The target was TBC1 domain family member whacked (wkd) from Drosophila melanogaster.

Target sequence: MATAPRSLDTISLCSTVSSCPDRNGFYGGFQRTDKPKEPLSKAQIIAREKKWLYMIDNWSIYMSKNYKKIRDRCRKGIPKSVRPKAWFYLSGAYLLKKKNPNVYNELLEKPGNPTTIEEIKKDKHRQFPFHEMFLDEQKVGQIELFNVLKAYSIYNPKVGFCQAQAPIAAFLLMHLPAEDAFWVFVSVCDVYLQDYFIPGLEVIQNDAGILEGLLKKTCPPVYRHLQKHKVEPLLYMTDWFLCAMTRTLPWETLLRVWDCFLAEGIRVIFKVALVIIGASLSRHKVRKTCTGLCETLAVLRSPEEHIVEEEFIINNMMRLNLRVEDFQIEHTRQKARRAKQKAQQEAESSGSGNGHRRNMPTL

Starting nanobody, numbered sequentially along its chain: QVQLQESGGGLVQPGGSLRLSCAASGFTFSEYWMSWVRQAPGEGREWVSSISGSGGSTYYADSVKGRFTIARDNVKNTLYLLMDSLKSDDTAVYYCAKDYSEYFLGDFDYWGQGTQVTVSS

Folding the sequences together gives this model.
Amino acid sequence: MATAPRSLDTISLCSTVSSCPDRNGFYGGFQRTDKPKEPLSKAQIIAREKKWLYMIDNWSIYMSKNYKKIRDRCRKGIPKSVRPKAWFYLSGAYLLKKKNPNVYNELLEKPGNPTTIEEIKKDKHRQFPFHEMFLDEQKVGQIELFNVLKAYSIYNPKVGFCQAQAPIAAFLLMHLPAEDAFWVFVSVCDVYLQDYFIPGLEVIQNDAGILEGLLKKTCPPVYRHLQKHKVEPLLYMTDWFLCAMTRTLPWETLLRVWDCFLAEGIRVIFKVALVIIGASLSRHKVRKTCTGLCETLAVLRSPEEHIVEEEFIINNMMRLNLRVEDFQIEHTRQKARRAKQKAQQEAESSGSGNGHRRNMPTL
Amino acid sequence: QVQLQESGGGLVQPGGSLRLSCAASGFTFSEYWMSWVRQAPGEGREWVSSISGSGGSTYYADSVKGRFTIARDNVKNTLYLLMDSLKSDDTAVYYCAKDYSEYFLGDFDYWGQGTQVTVSS
């Protein structure tokens, strides 16, 4: 029954124009590996654990002078036994906790904004609903989830609570004690996903434009298809980015992506998104069935199982020929696009150059 | 049984304004993202705007940003689209759509029948 993964042979420019397809029909960047995933031996696991513990014991030296080693080891995958501690260090949460030794407990003693508290209560029991940690309102996991989200809403009242934060906090609590999870959560929300959760969500709208520009570079046929059918990137990428893939990827892939994400930042989320989009829509046969908005979104939301497997995602994101400069170019392009749109809107609204907010009827 | 019913469409000159409404029933309205999607003659459907269940987050397609405003009234279970500075390109049937998930955009599981907006000189 199970056959080789579907061919991606219709994507000729996922990496280069001159690339030949591999034996599975993939052009550039989107090559499925043929290696069987053999489990690491016990000796190999122990060796990796020792290297990680040594690196953690010498963290400031590695971060300042040998970051490439940290990154490369994250890309191989962090051993399960050391992953919680590794994430605590990778995120910088260990410094946040050290500098703020009583802050989490002090925040828990505060009442919080009543509206925000009610929103948190409504949302928390939807996180990982079949995981034993979160099944029961009286279990420690639900209590800790509420506490972390409440503490954060008080810690950063500019954000308060965004529903997309709940899956991130729940995911961290599955790995770390509550206070440690809180400081990793603060780092993720305030540094890695900086300003994503501020009301108005301007940053995610900008990043949707950046993703679209990167797609044009990496997967031109897929980009053209989405443009032709007016499939706006916010429609498929918002959940992926705001939740940092916690609602999108299978468990083992999610862990590997987060190993990379905490080391390399938001560019990992962009690269994972590009792999999903490119691989899902790379075949012309698939694009022919995606002639409208709904058909296209259904494909992107339910990617074929092989596309979201850990080795496929990790290997293909590393094969994307994207440099920091490519992200900077798209950032600059999106700033110019927004400036042009603002100038046009001001000219259309009055001719006097005064911006007027629209009056929405009070309902 | 989810029901969505749009109203408020009509004929308007370029530069004019319209307000569309969508009456919702059969689900807990305040818990879901709601969207407007339009379809011009002979074209596929085009996403226009979305609003979170609480109303705290709004998104707009580039083609309508600054001209259209999405809103909701969770007491009356009604979604709105205020359209200003209308252009001939805005001529389409406008559909109200319920999103599948309280977090997700773009998984529209229920649609209204649509209301026609025509912008002609």

All structures and outcomes here were predicted by computer, and none has been tested in the laboratory.

## Design 1: Y100->T

The edit Y100->T replaced an aromatic ring in the binder's CDR3 loop with a small polar side chain. The starting nanobody served as the template, meaning the best design so far, and had no reliable pose from which to read contacts. Predicted binding stayed just as poor, and the binder's placement remained uncertain.

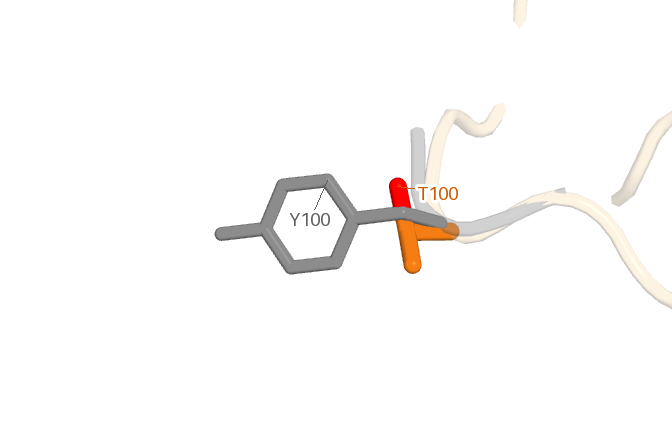
Y100->T is shown with the old side chain in gray and the new one in orange; target residues, blue in other close-ups, are too distant to appear. In every panel, a dashed line is a polar contact in that particular model; the discussion ignores those that don't recur across predictions.

## Design 2: F104->Y + G106->W

In CDR3, F104->Y + G106->W added a hydroxyl to one ring and put a bulky indole in place of glycine. Neither old residue had dependable contacts. The pair was predicted to bind no better than the template, again without a convincing pose.

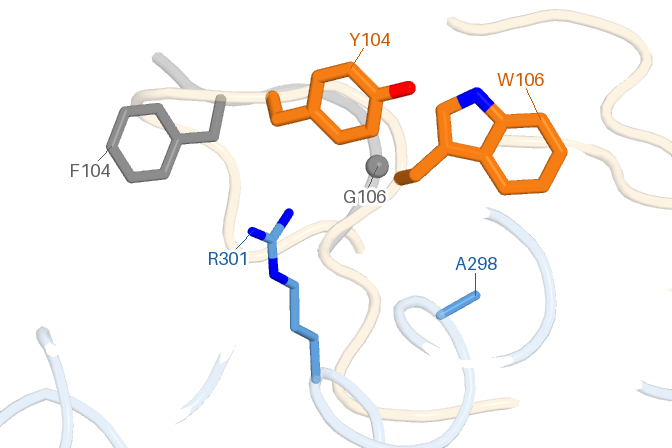
F104->Y + G106->W is shown near target A298 and R301, with the old binder laid onto the new pose.

## Design 3: F104->Y

Here F104->Y was made alone, at a position with no established partner on the target. The binding prediction was as poor as before. The hydroxyl by itself did not settle the nanobody on a site, and the starting sequence remained the template.

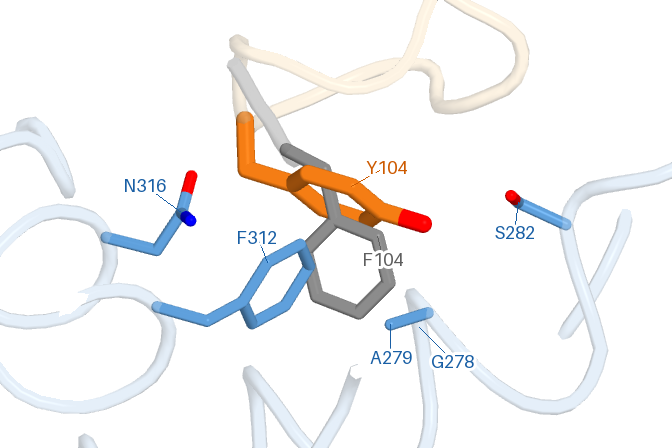
F104->Y is shown near target S282, F312 and N316, with the old binder laid onto the new pose.

## Design 4: Y100->T + F104->Y

Y100->T + F104->Y combined two earlier edits, both at residues whose contacts were still undefined. This design was predicted to bind more tightly and became the template.

A pose emerged in which binder Y104 rested against target A164, D239, C243 and R247, while binder T100 made no consistent contact. Neither edit had helped alone, so the gain depended on both. Perhaps the smaller residue at 100 let the loop adopt a shape that presented the new tyrosine.

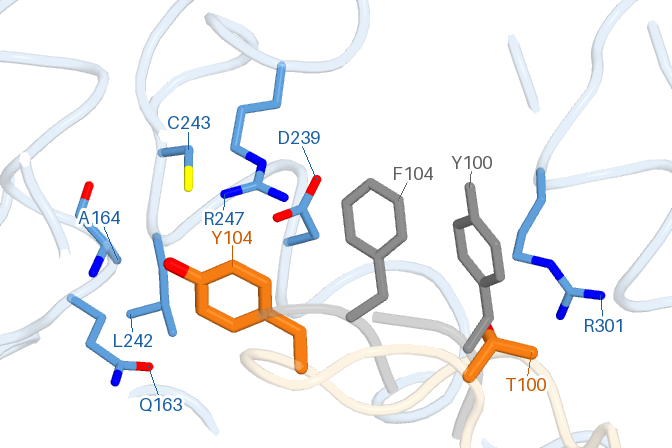
Y100->T + F104->Y is shown with target residues including A164, D239, C243 and R247.

## Design 5: Y59->Q + Y103->I + D107->W

Y59->Q + Y103->I + D107->W altered three interface residues. In CDR2, Y59 lay against target Q205 and L234. In CDR3, Y103 touched target D123, R126, Q163 and R247 and hydrogen-bonded to R126, while binder D107 formed a salt bridge with target R301.

The variant was predicted to bind more weakly and was dropped. It could no longer be placed reliably. Losing two aromatic surfaces and a charge pair could explain this, though no single edit could be blamed.

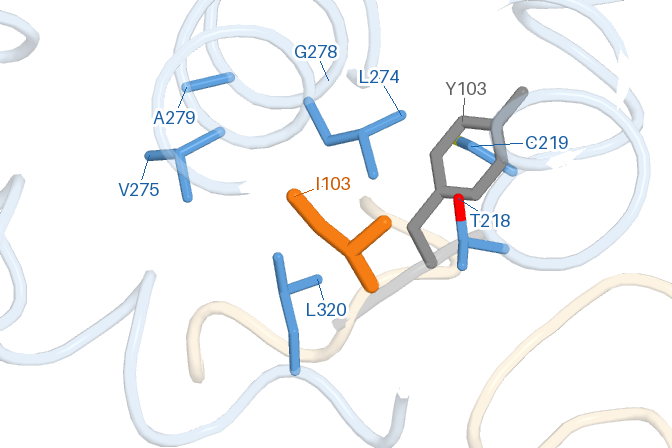
Y103->I is shown near target L274, V275 and L320, with the old binder laid onto the new pose.

## Design 6: S57->V + Y59->H + G106->Q + D107->Q

The edits S57->V + Y59->H + G106->Q + D107->Q spanned two loops. In CDR2, S57 grazed target G200 and L201, and Y59 met target Q205 and L234. In CDR3, the G106 backbone and the D107 carboxylate both held target R301.

Weaker binding was predicted, so the template stood. The pose again became uncertain. As in design 5, binder Y59 and D107 had both been replaced, hinting that at least one of them mattered.

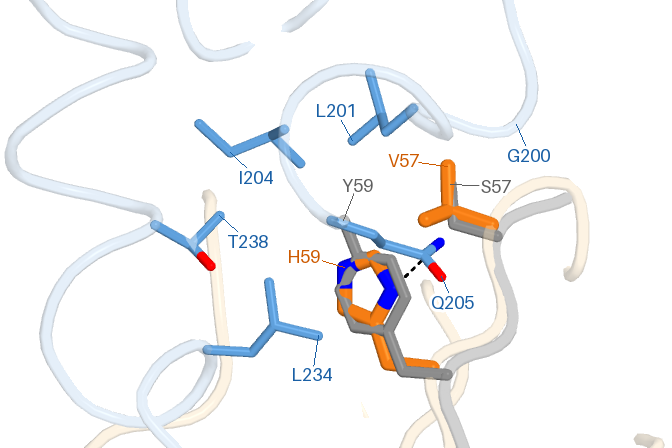
S57->V + Y59->H is shown with target residues including G200, L201, Q205 and L234.

## Design 7: S101->Y + E102->S + Y103->E + L105->F

S101->Y + E102->S + Y103->E + L105->F rewrote the middle of CDR3. Binder S101 had no regular partner, and E102 formed a salt bridge with target R126. Binder Y103 lay among target D123, R126, Q163 and R247, and binder L105 touched target L235.

The result was predicted to bind far more tightly, and all four edits entered the template.

In a shifted pose, binder Y101 leaned on target R126 and R247, and binder S102 hydrogen-bonded to target Q163 through both backbone and side chain. Binder E103 fitted against target C162, Q163 and A164, with a hydrogen bond to the A164 backbone and a salt bridge to R247. Binder F105 reached target L201, L234 and L235. Elsewhere, binder W33 and V37 gained contacts with target L201 and L293, respectively.

The relocated acid probably suited the polar site, and the phenyl ring the leucine patch, but their separate shares of the gain were unknown.

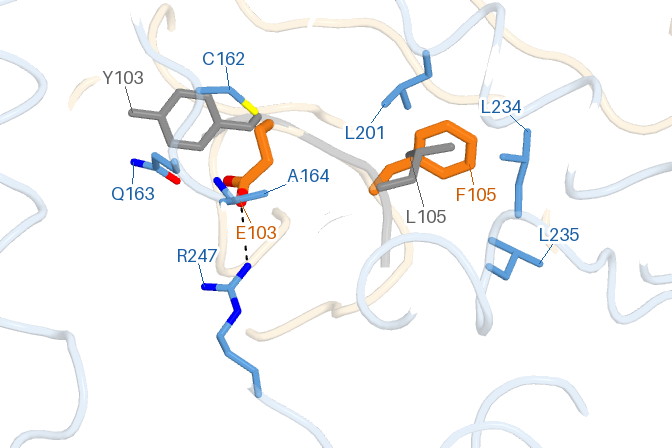
Y103->E + L105->F is shown with target Q163, A164, L201, L234, L235 and R247, with the old binder laid onto the new pose.

## Design 8: E103->W

E103->W removed the carboxylate that engaged target R247 and the A164 backbone. Predicted binding became much weaker, and the template kept its glutamate.

The indole lay against target Q163, A164, D239, C243 and R247, but the pose moved. Binder W33, W47 and Y59 lost contacts with target L201, E232 and G200, respectively. In this template, accommodating the larger, uncharged ring apparently disturbed the wider interface.

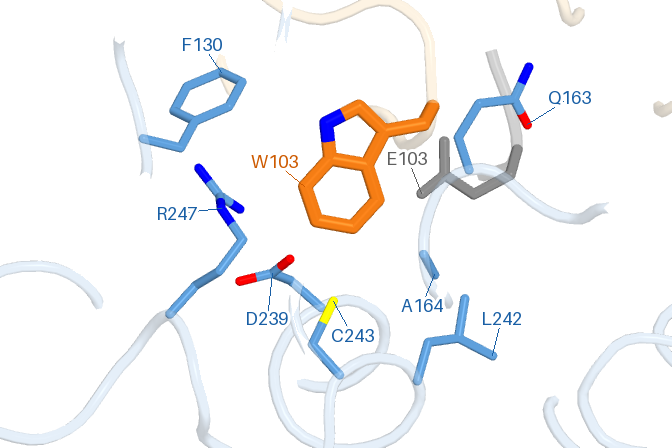
E103->W is shown with target residues including Q163, A164, D239 and R247.

## Design 9: S52->R

S52->R lengthened a CDR2 residue that had no lasting contact with the target. With this edit the nanobody was predicted to bind more tightly, and it became the new template.

Binder R52 lay against target P199, and an unfavorable approach between binder K65 and target R337 disappeared. The arginine formed no salt bridge, so its reach may have mattered more than its charge.

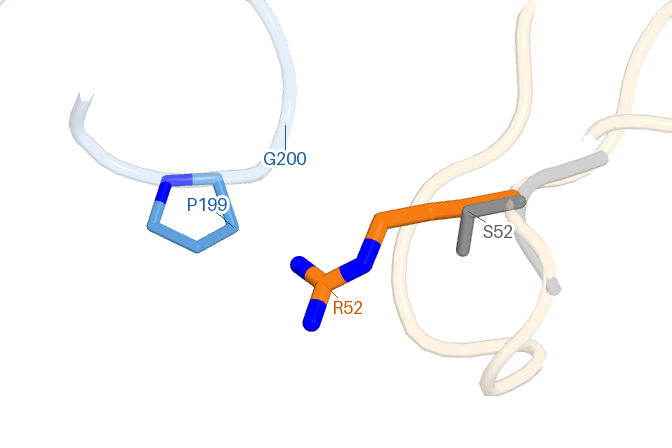
S52->R is shown beside target P199 and G200.

## Design 10: E103->W

E103->W was repeated in the template carrying R52, where the glutamate still bonded to target A164 and R247. Predicted binding was about unchanged, and the edit was not kept.

Binder W103 sat against target C162, Q163 and A164, while binder S102 lost its hydrogen bonds to Q163. New contacts linked binder S54 to target T362 and L363, and binder D62 to target R337. These may have offset the losses, although the contacts did not clearly explain the difference from design 8.

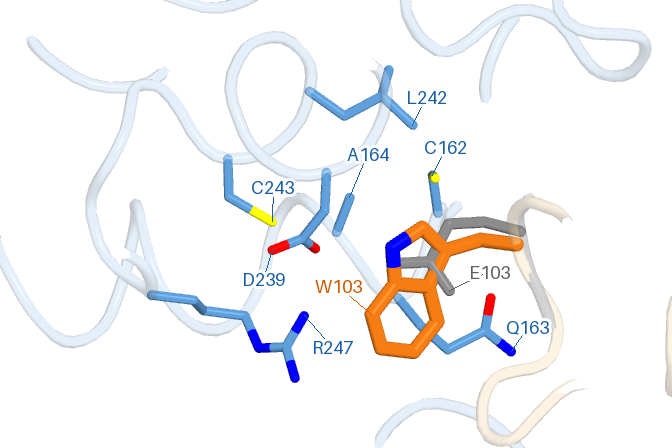
E103->W is shown with target residues including C162, Q163, A164 and R247.

## Design 11: D107->L

D107->L exchanged the acid paired with target R301 for a nonpolar side chain of similar shape. The design was predicted to bind far more weakly and was set aside.

The leucine still touched that arginine but could not form a salt bridge. The pose shifted, separating binder E31, W33 and V37 from target K122, L201 and L293, respectively. The charge pair had probably helped orient the whole nanobody.

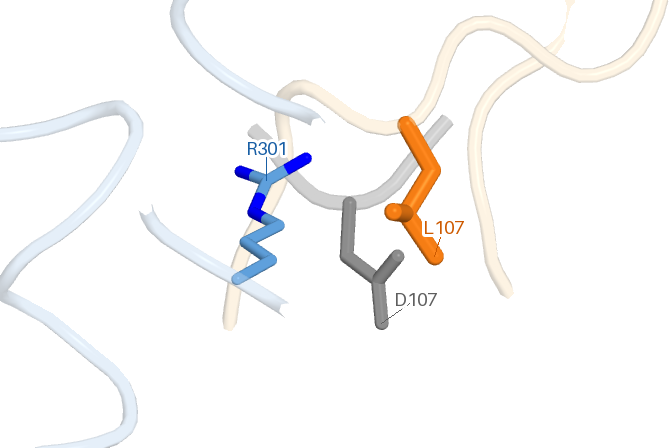
D107->L is shown beside target R301.

## Design 12: E103->W + F105->L

E103->W + F105->L replaced both the acid facing target R247 and the ring covering target L201, L234 and L235. Far weaker binding was predicted, leaving the template unchanged.

No trustworthy pose remained. Since E103->W alone had been tolerated in this template, the loss pointed to F105->L, at least alongside the tryptophan. Leucine may have covered too little of the hydrophobic patch.

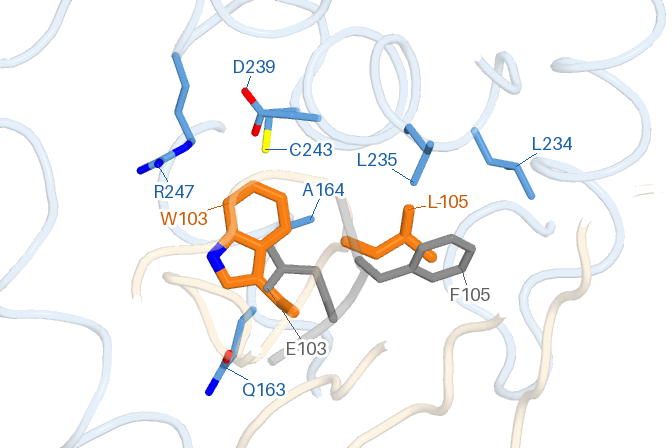
E103->W + F105->L is shown with target residues including Q163, L234, L235 and R247.

## Design 13: Y104->R

Y104->R put a positive charge in place of a ring that now nestled among target L201, T238, D239 and L242 and hydrogen-bonded to D239. This variant was predicted to bind much more weakly and was discarded.

Rather than pairing with target D239, the arginine ended up in a shifted pose, hydrogen-bonded to target S15 and close to the like charge of target R301. A flexible, charged chain was probably a poor substitute for a ring in the partly hydrophobic site.

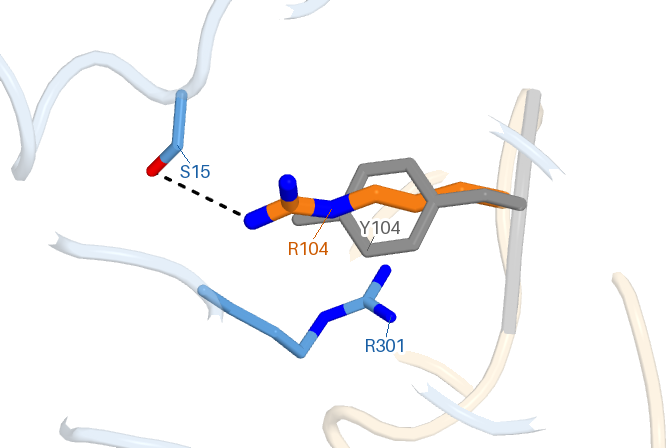
Y104->R is shown near target S15 and R301, with the old binder laid onto the new pose.

## Design 14: E103->W + Y104->R

E103->W + Y104->R changed the neighbors that bonded to target R247 and D239, respectively. The prediction was for much weaker binding than the template's, and neither edit was kept. The binder had no dependable placement, so contacts offered no explanation, but the result was consistent with the cost of Y104->R alone.

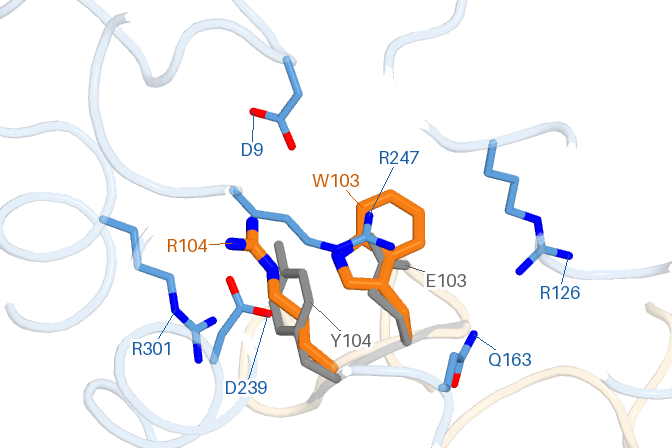
E103->W + Y104->R is shown near target Q163, D239, R247 and R301, with the old binder laid onto the new pose.

## What the predictions favored

The best overall was design 9, predicted to bind far more tightly than the starting nanobody, with a confidently modelled interface. It carried S52->R + Y100->T + S101->Y + E102->S + Y103->E + F104->Y + L105->F.

Final sequence: QVQLQESGGGLVQPGGSLRLSCAASGFTFSEYWMSWVRQAPGEGREWVSSIRGSGGSTYYADSVKGRFTIARDNVKNTLYLLMDSLKSDDTAVYYCAKDTYSEYFGDFDYWGQGTQVTVSS

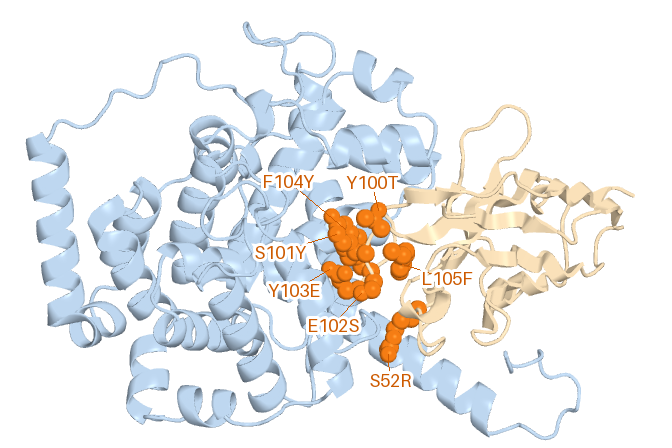
The final complex is shown with the target in pale blue, the binder in pale orange and the side chains that differ from the start as orange spheres.

The predictions favored an interface centered on CDR3. The clearest preferences were tyrosine at binder position 104 for target D239 and its nonpolar neighbors, phenylalanine at 105 for the target's leucine patch, and an acid at 107 for target R301. Binder Y101, S102 and E103 suited the polar region around target Q163 and R247, while the small T100 helped only together with Y104.

Outside CDR3, the predictions favored a long arginine at 52 reaching target P199. Binder W33 and Y59 added aromatic cover over target L201, and binder E31 and E46 paired with target K122 and K230, though none of these four binder residues was edited alone.

The changes to avoid, by these predictions, were a nonpolar residue at 107, a positive charge at 104, and a smaller side chain at 105 alongside W103. Tryptophan at 103 was at best neutral, which left glutamate the safer choice there.